Designing a minibinder against an ABC transporter ATPase domain

The target is an ATP-binding cassette domain-containing protein from Actinomycetota, and the sequence used may be one domain of it. Proteins of this family typically use ATP to drive transport across membranes. Here are the target and the 89-residue minibinder that serves as the starting design.

Target sequence: MTVAEDAIEFIDVHKAFGRNKILRGLNLSIPEDRISMILGPSGTGKSVCIKHMVGLLYPDDGDVLVHGRSVPNMPDDELFEMRKKFGVLFQDGALFGSMDLYDNVAFPLRQHTDKGEEEIEEIVMRRLREVGLEGSREKAPNELSGGMRKRAGFARALVLDPDIVLFDEPDSGLDPVRTALLCELIQEVHAENGGAYVVITHDIMSAKRVAEYIAVLWKGQIVESGPADELFDSENHFVRQFLAGASQGPLGME
Starting design: MKLVLRLNKKQRKAFKKLLEEMIVNLFYDKEAFKAFLKVYSPLEENEDSDEVVVDFSEEDYEIFMEGFEEFPEEFPDFDFSDIEELFEE

The two are predicted to dock like this:
Amino acid sequence: MTVAEDAIEFIDVHKAFGRNKILRGLNLSIPEDRISMILGPSGTGKSVCIKHMVGLLYPDDGDVLVHGRSVPNMPDDELFEMRKKFGVLFQDGALFGSMDLYDNVAFPLRQHTDKGEEEIEEIVMRRLREVGLEGSREKAPNELSGGMRKRAGFARALVLDPDIVLFDEPDSGLDPVRTALLCELIQEVHAENGGAYVVITHDIMSAKRVAEYIAVLWKGQIVESGPADELFDSENHFVRQFLAGASQGPLGME
Amino acid sequence: MKLVLRLNKKQRKAFKKLLEEMIVNLFYDKEAFKAFLKVYSPLEENEDSDEVVVDFSEEDYEIFMEGFEEFPEEFPDFDFSDIEELFEE
Repeated sequence: MTVAEDAIEFIDVHKAFGRNKILRGLNLSIPEDRISMILGPSGTGKSVCIKHMVGLLYPDDGDVLVHGRSVPNMPDDELFEMRKKFGVLFQDGALFGSMDLYDNVAFPLRQHTDKGEEEIEEIVMRRLREVGLEGSREKAPNELSGGMRKRAGFARALVLDPDIVLFDEPDSGLDPVRTALLCELIQEVHAENGGAYVVITHDIMSAKRVAEYIAVLWKGQIVESGPADELFDSENHFVRQFLAGASQGPLGME
Repeated sequence: MKLVLRLNKKQRKAFKKLLEEMIVNLFYDKEAFKAFLKVYSPLEENEDSDEVVVDFSEEDYEIFMEGFEEFPEEFPDFDFSDIEELFEE
């Protein structure tokens, strides 16, 4: 069976830190043009997957493909160009304290393009509008709430028009109301821009709100992945119990 | 040239998170990214060690130090007083 439109593929990926095996023959396909969520309990290797996608970690065995190109086998110049296709939001989207909001979001454009400041302003202001921060362009980072800082980091992650956007537990530290607002923002931005969005979370309510594609990670492997509505109706007992939020452990995975 | 990082578990976790945030801003700067990754990778892969040794070329060391010296100003919410003996040869 051919999967012709995957943004990212993990092919039998193994990764260990010393004796601690984190990925244990992991296979995963992330489709183009969808919001995909990688779900699993804390400590199951979700963040390790994101780090493989951008080449911060390399597999001990197996392969990771981005748009069909092998990340661990890319020459340095190709890998550098590949990373430009990514927007990444870890945690709070740390902003440079010496720059206001506008300058933080403009930074990638100034560093990596030859665009003039008039064109940069058009791009930056569009991204700020998308995340609801247009009126805050002159604020310093210490004048922004935690939620505003996440939205600013998101705008900066978008500014070079990435093909793939990665979110590492973006809902961490948020109450349910702020989580719902973040989910709505992710959906709205994706609807306007397209691309592959990959969201790592352990929060099932976020998955119900946002996910178009789900991958369930357990013990270093993907137990099941596919369209979100199919996973919520899965015949796999572990997946069904996990997505229903049951307190009991898995019913037996073989 | 060797740089020795002596970090307890709390310091290591905090410093690793800070480096992750910096590294995503370096995706567009090949030489800086490589220099910072040399510090980040051992921290990610050796979670139980109180000591991490980074073997720098002179060029990579200068690039890392130039960027790192600006961290207190750029990341004022991070408490650098907890990261002692960071730069030992």

Every structure here is computed, and each mutation's effect is read from how a model scores the predicted interface; nothing is measured.

In its predicted pose, the binder lays three helices and their loops against the target. On helix 1, the binder's E20 forms a salt bridge with the target's K51, while V24 and N25 face the target's F90 and F96. The loop residues F27 and Y28 meet the target's V54, R83, K84 and H112. Helix 2 runs past the target's F17, K51 and L56, and helix 3 ends beside the target's F96, G97 and S98.

1. How would binding to the target shift if the binder took on K30G, S41R and E74L together? Result: It would probably strengthen, and all three mutations enter the working design. On helix 2, G30 gives up a salt bridge with the target's D77, but R41 gains hydrogen bonds to the backbone of the target's G55 and L56 and touches Y58. On helix 3, L74 stays against the target's F96 without E74's side-chain hydrogen bonds. The long arginine probably reaches what a short serine cannot, though the round doesn't separate the three.

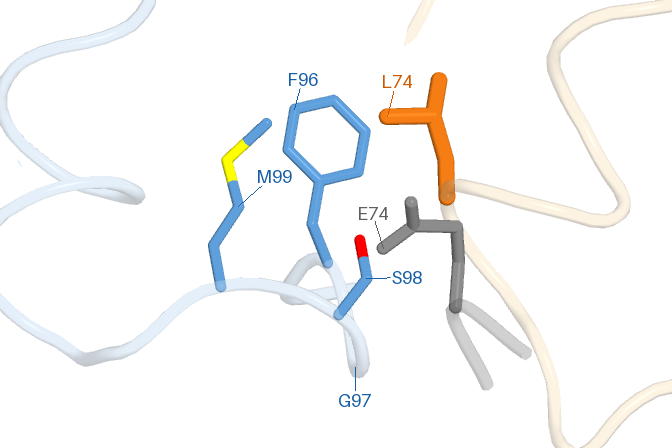
Close-up of the binder's E74L, with the old side chain gray, the new one orange and the target's F96, G97, S98 and M99 blue. The close-ups each come from a single predicted structure, whose polar contacts are dashed; the description keeps to bonds found in a majority of the models.

2. Is the variant with L18M and Y40L likely to gain or lose affinity for the target? Result: Likely to lose a lot of affinity, so the working design stays as it was. Y40, on helix 2, rests against the target's L56; L40 has no lasting contact. L18, on helix 1, only grazes the target's A94, and M18 loses even that. The predicted pose also moves, and E20 leaves the target's L56 and F90. Leucine is smaller than tyrosine and has no ring, which may be part of the loss.

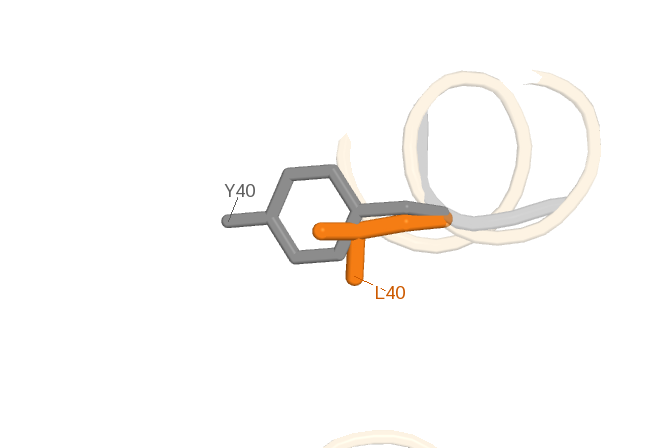
Close-up of the binder's Y40L, with the old binder laid onto the new pose and no target residue near enough to be drawn.

3. Is the binder predicted to bind better or worse after E21I, Y40E and R41Q? Result: Much worse, by prediction, and none of the three is kept. Before the change, E21 on helix 1 pairs with the target's R156, Y40 lies on the target's L56, and R41 holds the backbone of G55 and L56. The model finds no pose for the variant that can be trusted, so its new contacts can't be read. A charged glutamate is probably a poorer partner for L56 than tyrosine, but the mutations aren't separated.

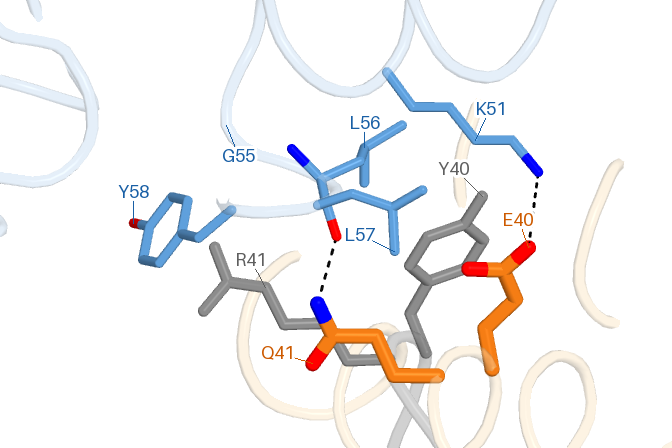
Close-up of the binder's R41Q and Y40E near the target's K51, G55, L56, L57 and Y58.

4. Statement: Y28V and E44L would impair recognition of the target. True? Result: Not true; recognition is predicted to stay about steady, and the working design is unchanged. In the loop after helix 1, Y28 covers the target's F80, K84, H112 and L160, whereas V28 only grazes its surroundings. On helix 2, L44 loses the salt bridge with the target's K51 but still touches K51 and L57. The binder's L26 newly meets the target's R83, K84 and H112, which may offset the losses.

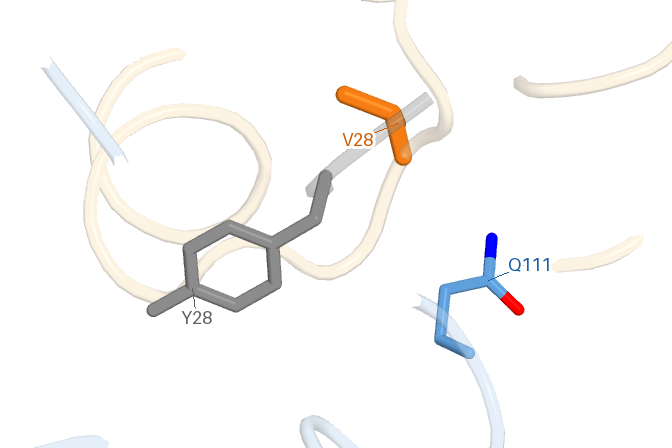
Close-up of the binder's Y28V beside the target's Q111, with the old binder laid onto the new pose.

5. How would binding shift if the binder took on N25V, Y28I, R41M and L74Y? Result: It would likely weaken greatly, and the working design stands. N25, on helix 1, loses its hydrogen bond to the backbone of the target's V88, and R41 loses those to G55 and L56. I28 gives up most of Y28's contacts, while Y74 keeps those of L74. Valine and methionine have nonpolar side chains that can't replace the lost hydrogen bonds, a likely contributor. New polar contacts from the binder's K34 to D76 and Y40 to K51 don't make up for it.

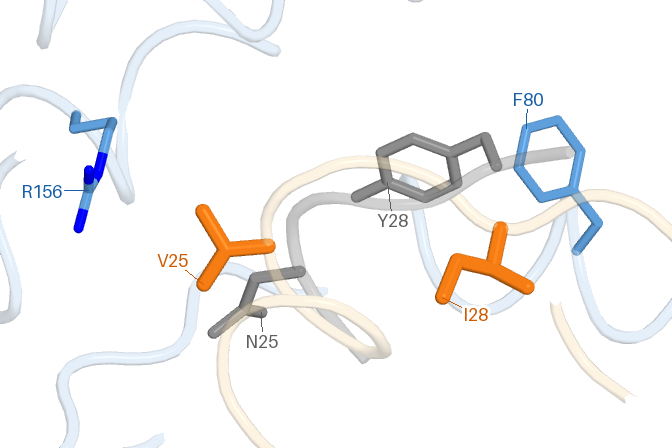
Close-up of the binder's Y28I and N25V near the target's F80 and R156, with the old binder laid onto the new pose.

6. Is the variant with E21Q, K34D and L74T likely to gain or lose affinity? Result: Likely to lose a lot of affinity; nothing is carried forward. On helix 1, Q21 loses the salt bridge with the target's R156. On helix 2, K34 sits against the target's D76, and D34 leaves it. T74 keeps the same contacts with F96 and G97 that L74 had. The pose shifts too. Putting a negative charge at position 34, near the negative D76, is a plausible handicap, but its share is unknown.

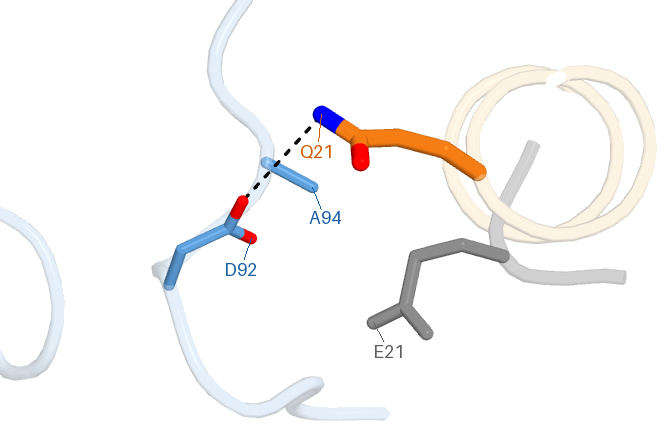
Close-up of the binder's E21Q near the target's D92 and A94, with the old binder laid onto the new pose.

7. Is the binder predicted to bind better or worse after I23V, L26Y, Y28Q and D29M? Result: Much worse, by prediction, so the working design remains. V23 still touches the target's L56. L26, near the end of helix 1, covers the target's F96, F107 and R156, and Y26 loses all of them. In the loop, Q28 keeps H112 but leaves F80, K84 and L160, while M29 gains F107 and Q111. The polar, ringless glutamine probably covers this patch less well than tyrosine, though four mutations share the result.

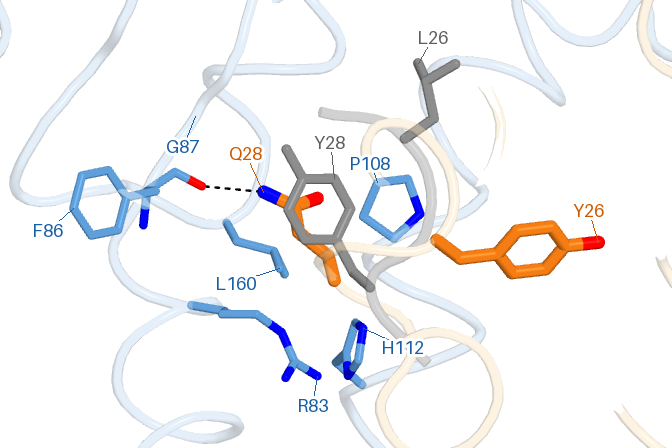
Close-up of the binder's Y28Q and L26Y near the target's R83, F86, G87, P108, H112 and L160, with the old binder laid onto the new pose.

8. Statement: F27L and L37G would impair recognition of the target. True? Result: Not true; recognition is predicted to improve, and both mutations join the working design. In the loop, F27 holds the target's R83 only through its backbone, while L27's side chain settles among V54, R83, F86 and V88. On helix 2, G37 nearly loses L37's contact with the target's L56. The pose shifts, and N25 now bonds to the backbone of A94. A nonpolar leucine suits the largely nonpolar surroundings of position 27, a likely but unisolated benefit.

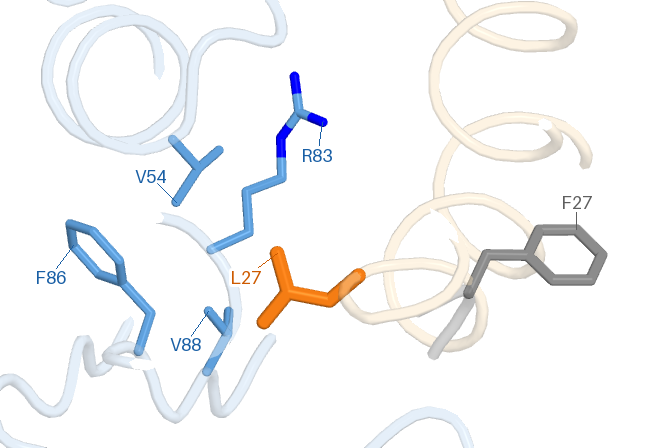
Close-up of the binder's F27L among the target's V54, R83, F86 and V88, with the old binder laid onto the new pose.

9. How would binding shift if the binder took on E45D and E47P? Result: It would probably not shift, and the working design is left alone. At the end of helix 2, D45 keeps the salt bridge with the target's K15 and the backbone pairing with G18, but no longer covers F17. In the following loop, P47 still touches F17 and adds G18. Aspartate carries the same charge as glutamate, which probably helps explain the steady result.

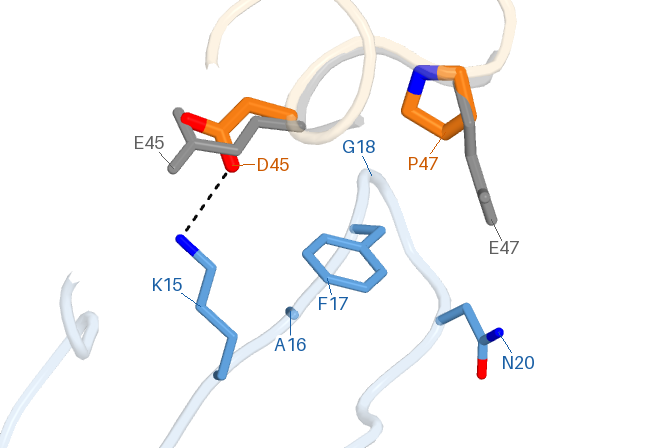
Close-up of the binder's E45D and E47P near the target's K15, A16, F17, G18 and N20.

10. Is the variant with N25F, L27W and E47I likely to gain or lose affinity? Result: Likely to lose a lot of affinity; all three mutations are dropped. F25 lies on the target's F96 and F107 but loses N25's hydrogen bonds to R156 and the backbone of A94. W27 keeps every neighbor of L27 and even adds a hydrogen bond to the backbone of R83. I47 loses F17. Phenylalanine's side chain can't form the hydrogen bonds asparagine did, which may matter here.

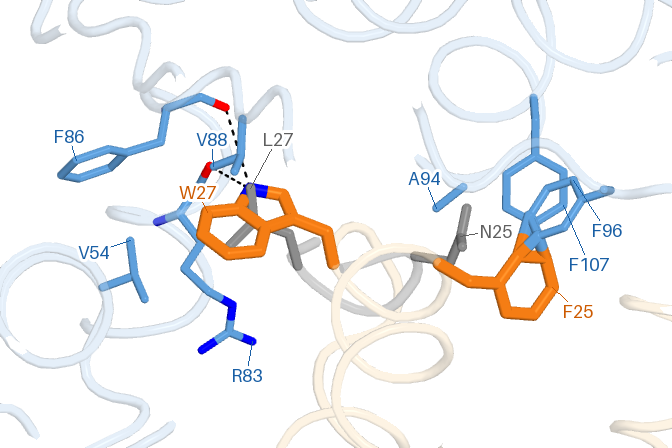
Close-up of the binder's L27W and N25F near the target's V54, R83, F86, V88, A94, F96 and F107.

11. Is the binder predicted to bind better or worse after L27E and E45W? Result: Much worse, by prediction, and the working design holds. L27 sits among the target's V54, R83, F86 and V88, and E45 pairs with the target's K15. The variant has no reliable predicted pose, so what replaces these contacts is unknown. A charged glutamate probably fits poorly beside V54, F86 and V88, but the effect of E45W isn't separated from it.

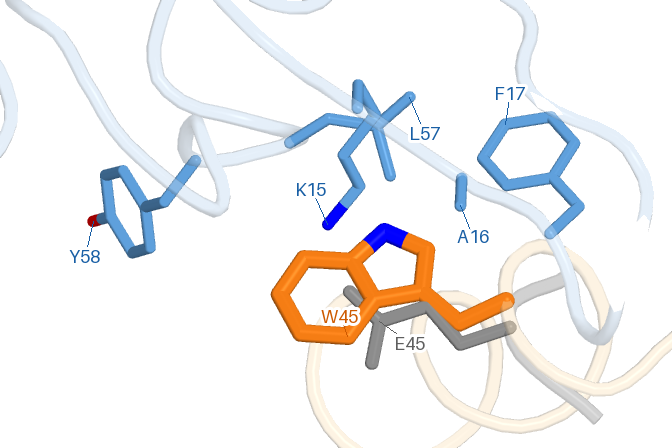
Close-up of the binder's E45W near the target's K15, A16, F17, L57 and Y58, with the variant laid onto the earlier design's pose.

12. Statement: N25T, Y28W and Y40M would impair recognition of the target. True? Result: True, recognition would be impaired, by prediction, and the working design stays. T25 keeps the target's F96 but loses the hydrogen bonds to A94 and R156. W28 keeps most of Y28's contacts, including K84, P108, H112 and L160. M40 still touches L56 but loses the hydrogen bond to K51, a role methionine's nonpolar side chain is poorly suited to fill. That may contribute.

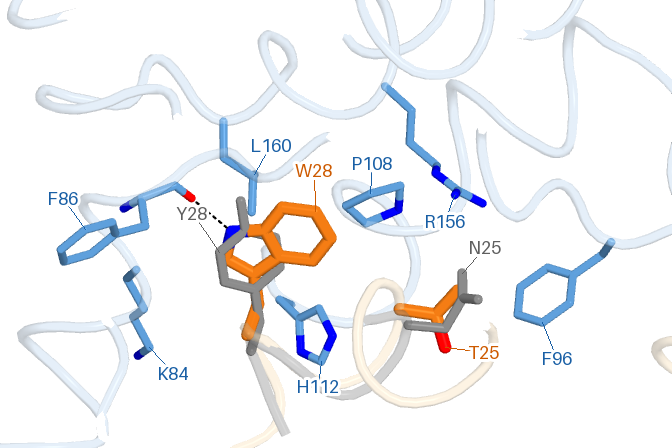
Close-up of the binder's Y28W and N25T near the target's K84, F86, F96, P108, H112, R156 and L160.

13. How would binding shift if the binder took on E21I, E31D, E44M and E45D? Result: It would probably strengthen, and all four mutations enter the working design. I21 sits loosely near the target's F90, Q91 and A94. D31 loses F80. M44 gives up the salt bridge with K51 but stays on F17, and D45 keeps its salt bridge with K15. Most of the listed contacts shrink, so they don't explain the gain.

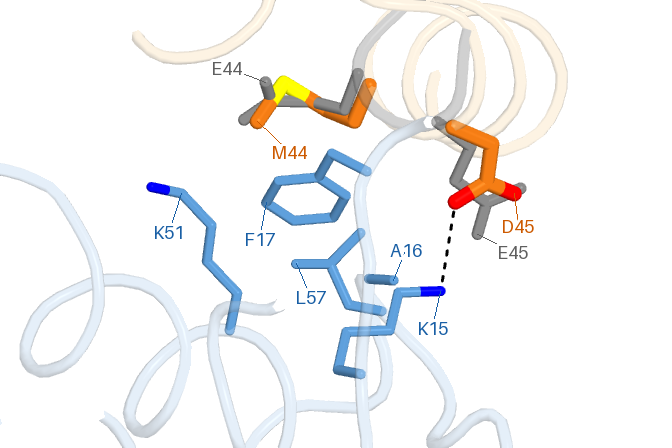
Close-up of the binder's E45D and E44M near the target's K15, A16, F17, K51 and L57.

14. Is the variant with E20Y and Y40W likely to gain or lose affinity? Result: Likely to lose a lot of affinity, so neither is kept. Y20 touches the target's K51, L56 and F90 but ends E20's salt bridge with K51. W40 keeps its packing on K51, L56 and L57 without Y40's hydrogen bond to K51. Replacing a negative side chain with a neutral one opposite the positive K51 is a likely cost. The binder's D45 also loses K15.

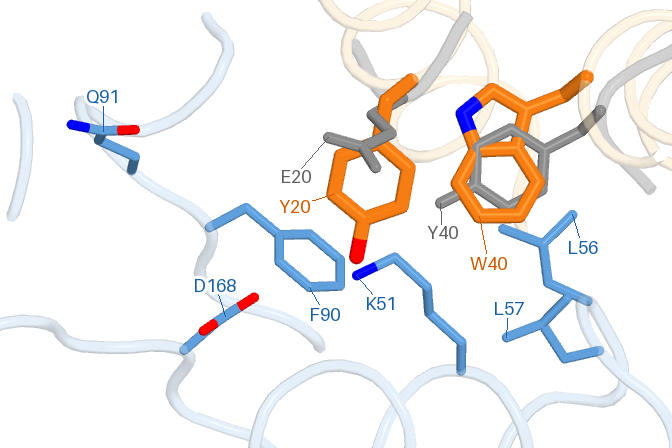
Close-up of the binder's E20Y and Y40W near the target's K51, L56, L57, F90, Q91 and D168.

15. Is the binder predicted to bind better or worse after R41M and D77H? Result: Worse, by prediction, and the working design is unchanged. M41 loses R41's hydrogen bonds to the backbone of the target's G55 and L56, which its nonpolar side chain can't remake. Near the binder's far end, H77 gains a hydrogen bond to the target's N142. That gain doesn't outweigh the rest, which includes the loss of D45's salt bridge with K15.

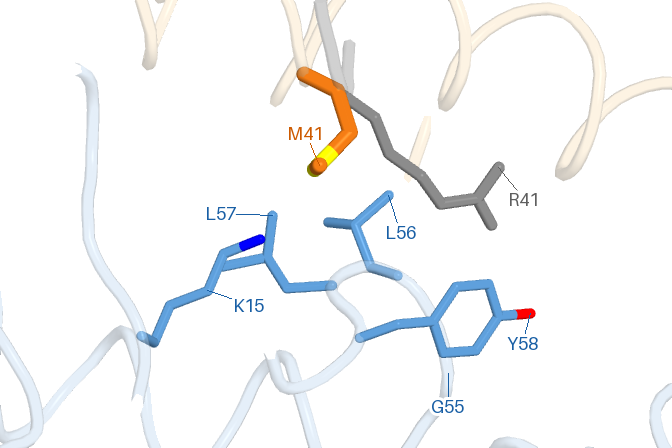
Close-up of the binder's R41M near the target's K15, G55, L56, L57 and Y58.

The best design overall is therefore the working design from round 13, whose predicted binding is far stronger than that of the start. It carries E21I, F27L, K30G, E31D, L37G, S41R, E44M, E45D and E74L.

Final design: MKLVLRLNKKQRKAFKKLLEIMIVNLLYDGDAFKAFGKVYRPLMDNEDSDEVVVDFSEEDYEIFMEGFEEFPELFPDFDFSDIEELFEE

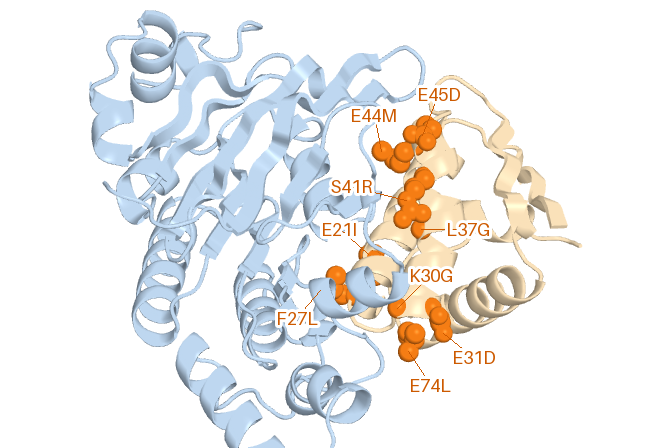
The whole final complex, with the target pale blue, the binder pale orange and the side chains that differ from the start shown as orange spheres.

What does this target want from a binder? The predictions favor a negative side chain at binder position 20, facing the target's K51, and tyrosine at 40, which both touches L56 and bonds to K51. Leucine, glutamate, methionine and tryptophan at 40 all appear in losing rounds, always with company. Asparagine at 25 looks worth keeping for its hydrogen bonds near A94 and R156; valine, phenylalanine and threonine there all came in losing groups.

Position 27 favors a nonpolar, mid-sized leucine among V54, F86 and V88, while glutamate and tryptophan fared badly in company. Position 41 favors arginine, which reaches the backbone of G55 and L56; glutamine and methionine didn't hold up. An acidic residue at 45 suits K15, and aspartate serves as well as glutamate. Position 44 tolerates nonpolar side chains, and leucine at 74 suits F96. A positive charge at 34 fits D76, though only one grouped round tests it.

Tyrosine at 28 makes broad contacts, yet valine there roughly held its ground alongside E44L, so its importance is less certain. The main things to avoid are losing the negative charge facing K51, trading the hydrogen-bonding side chains at 25 and 41 for nonpolar ones, and putting a charge at 27. Because the mutations always came in groups, these are leanings to test one at a time.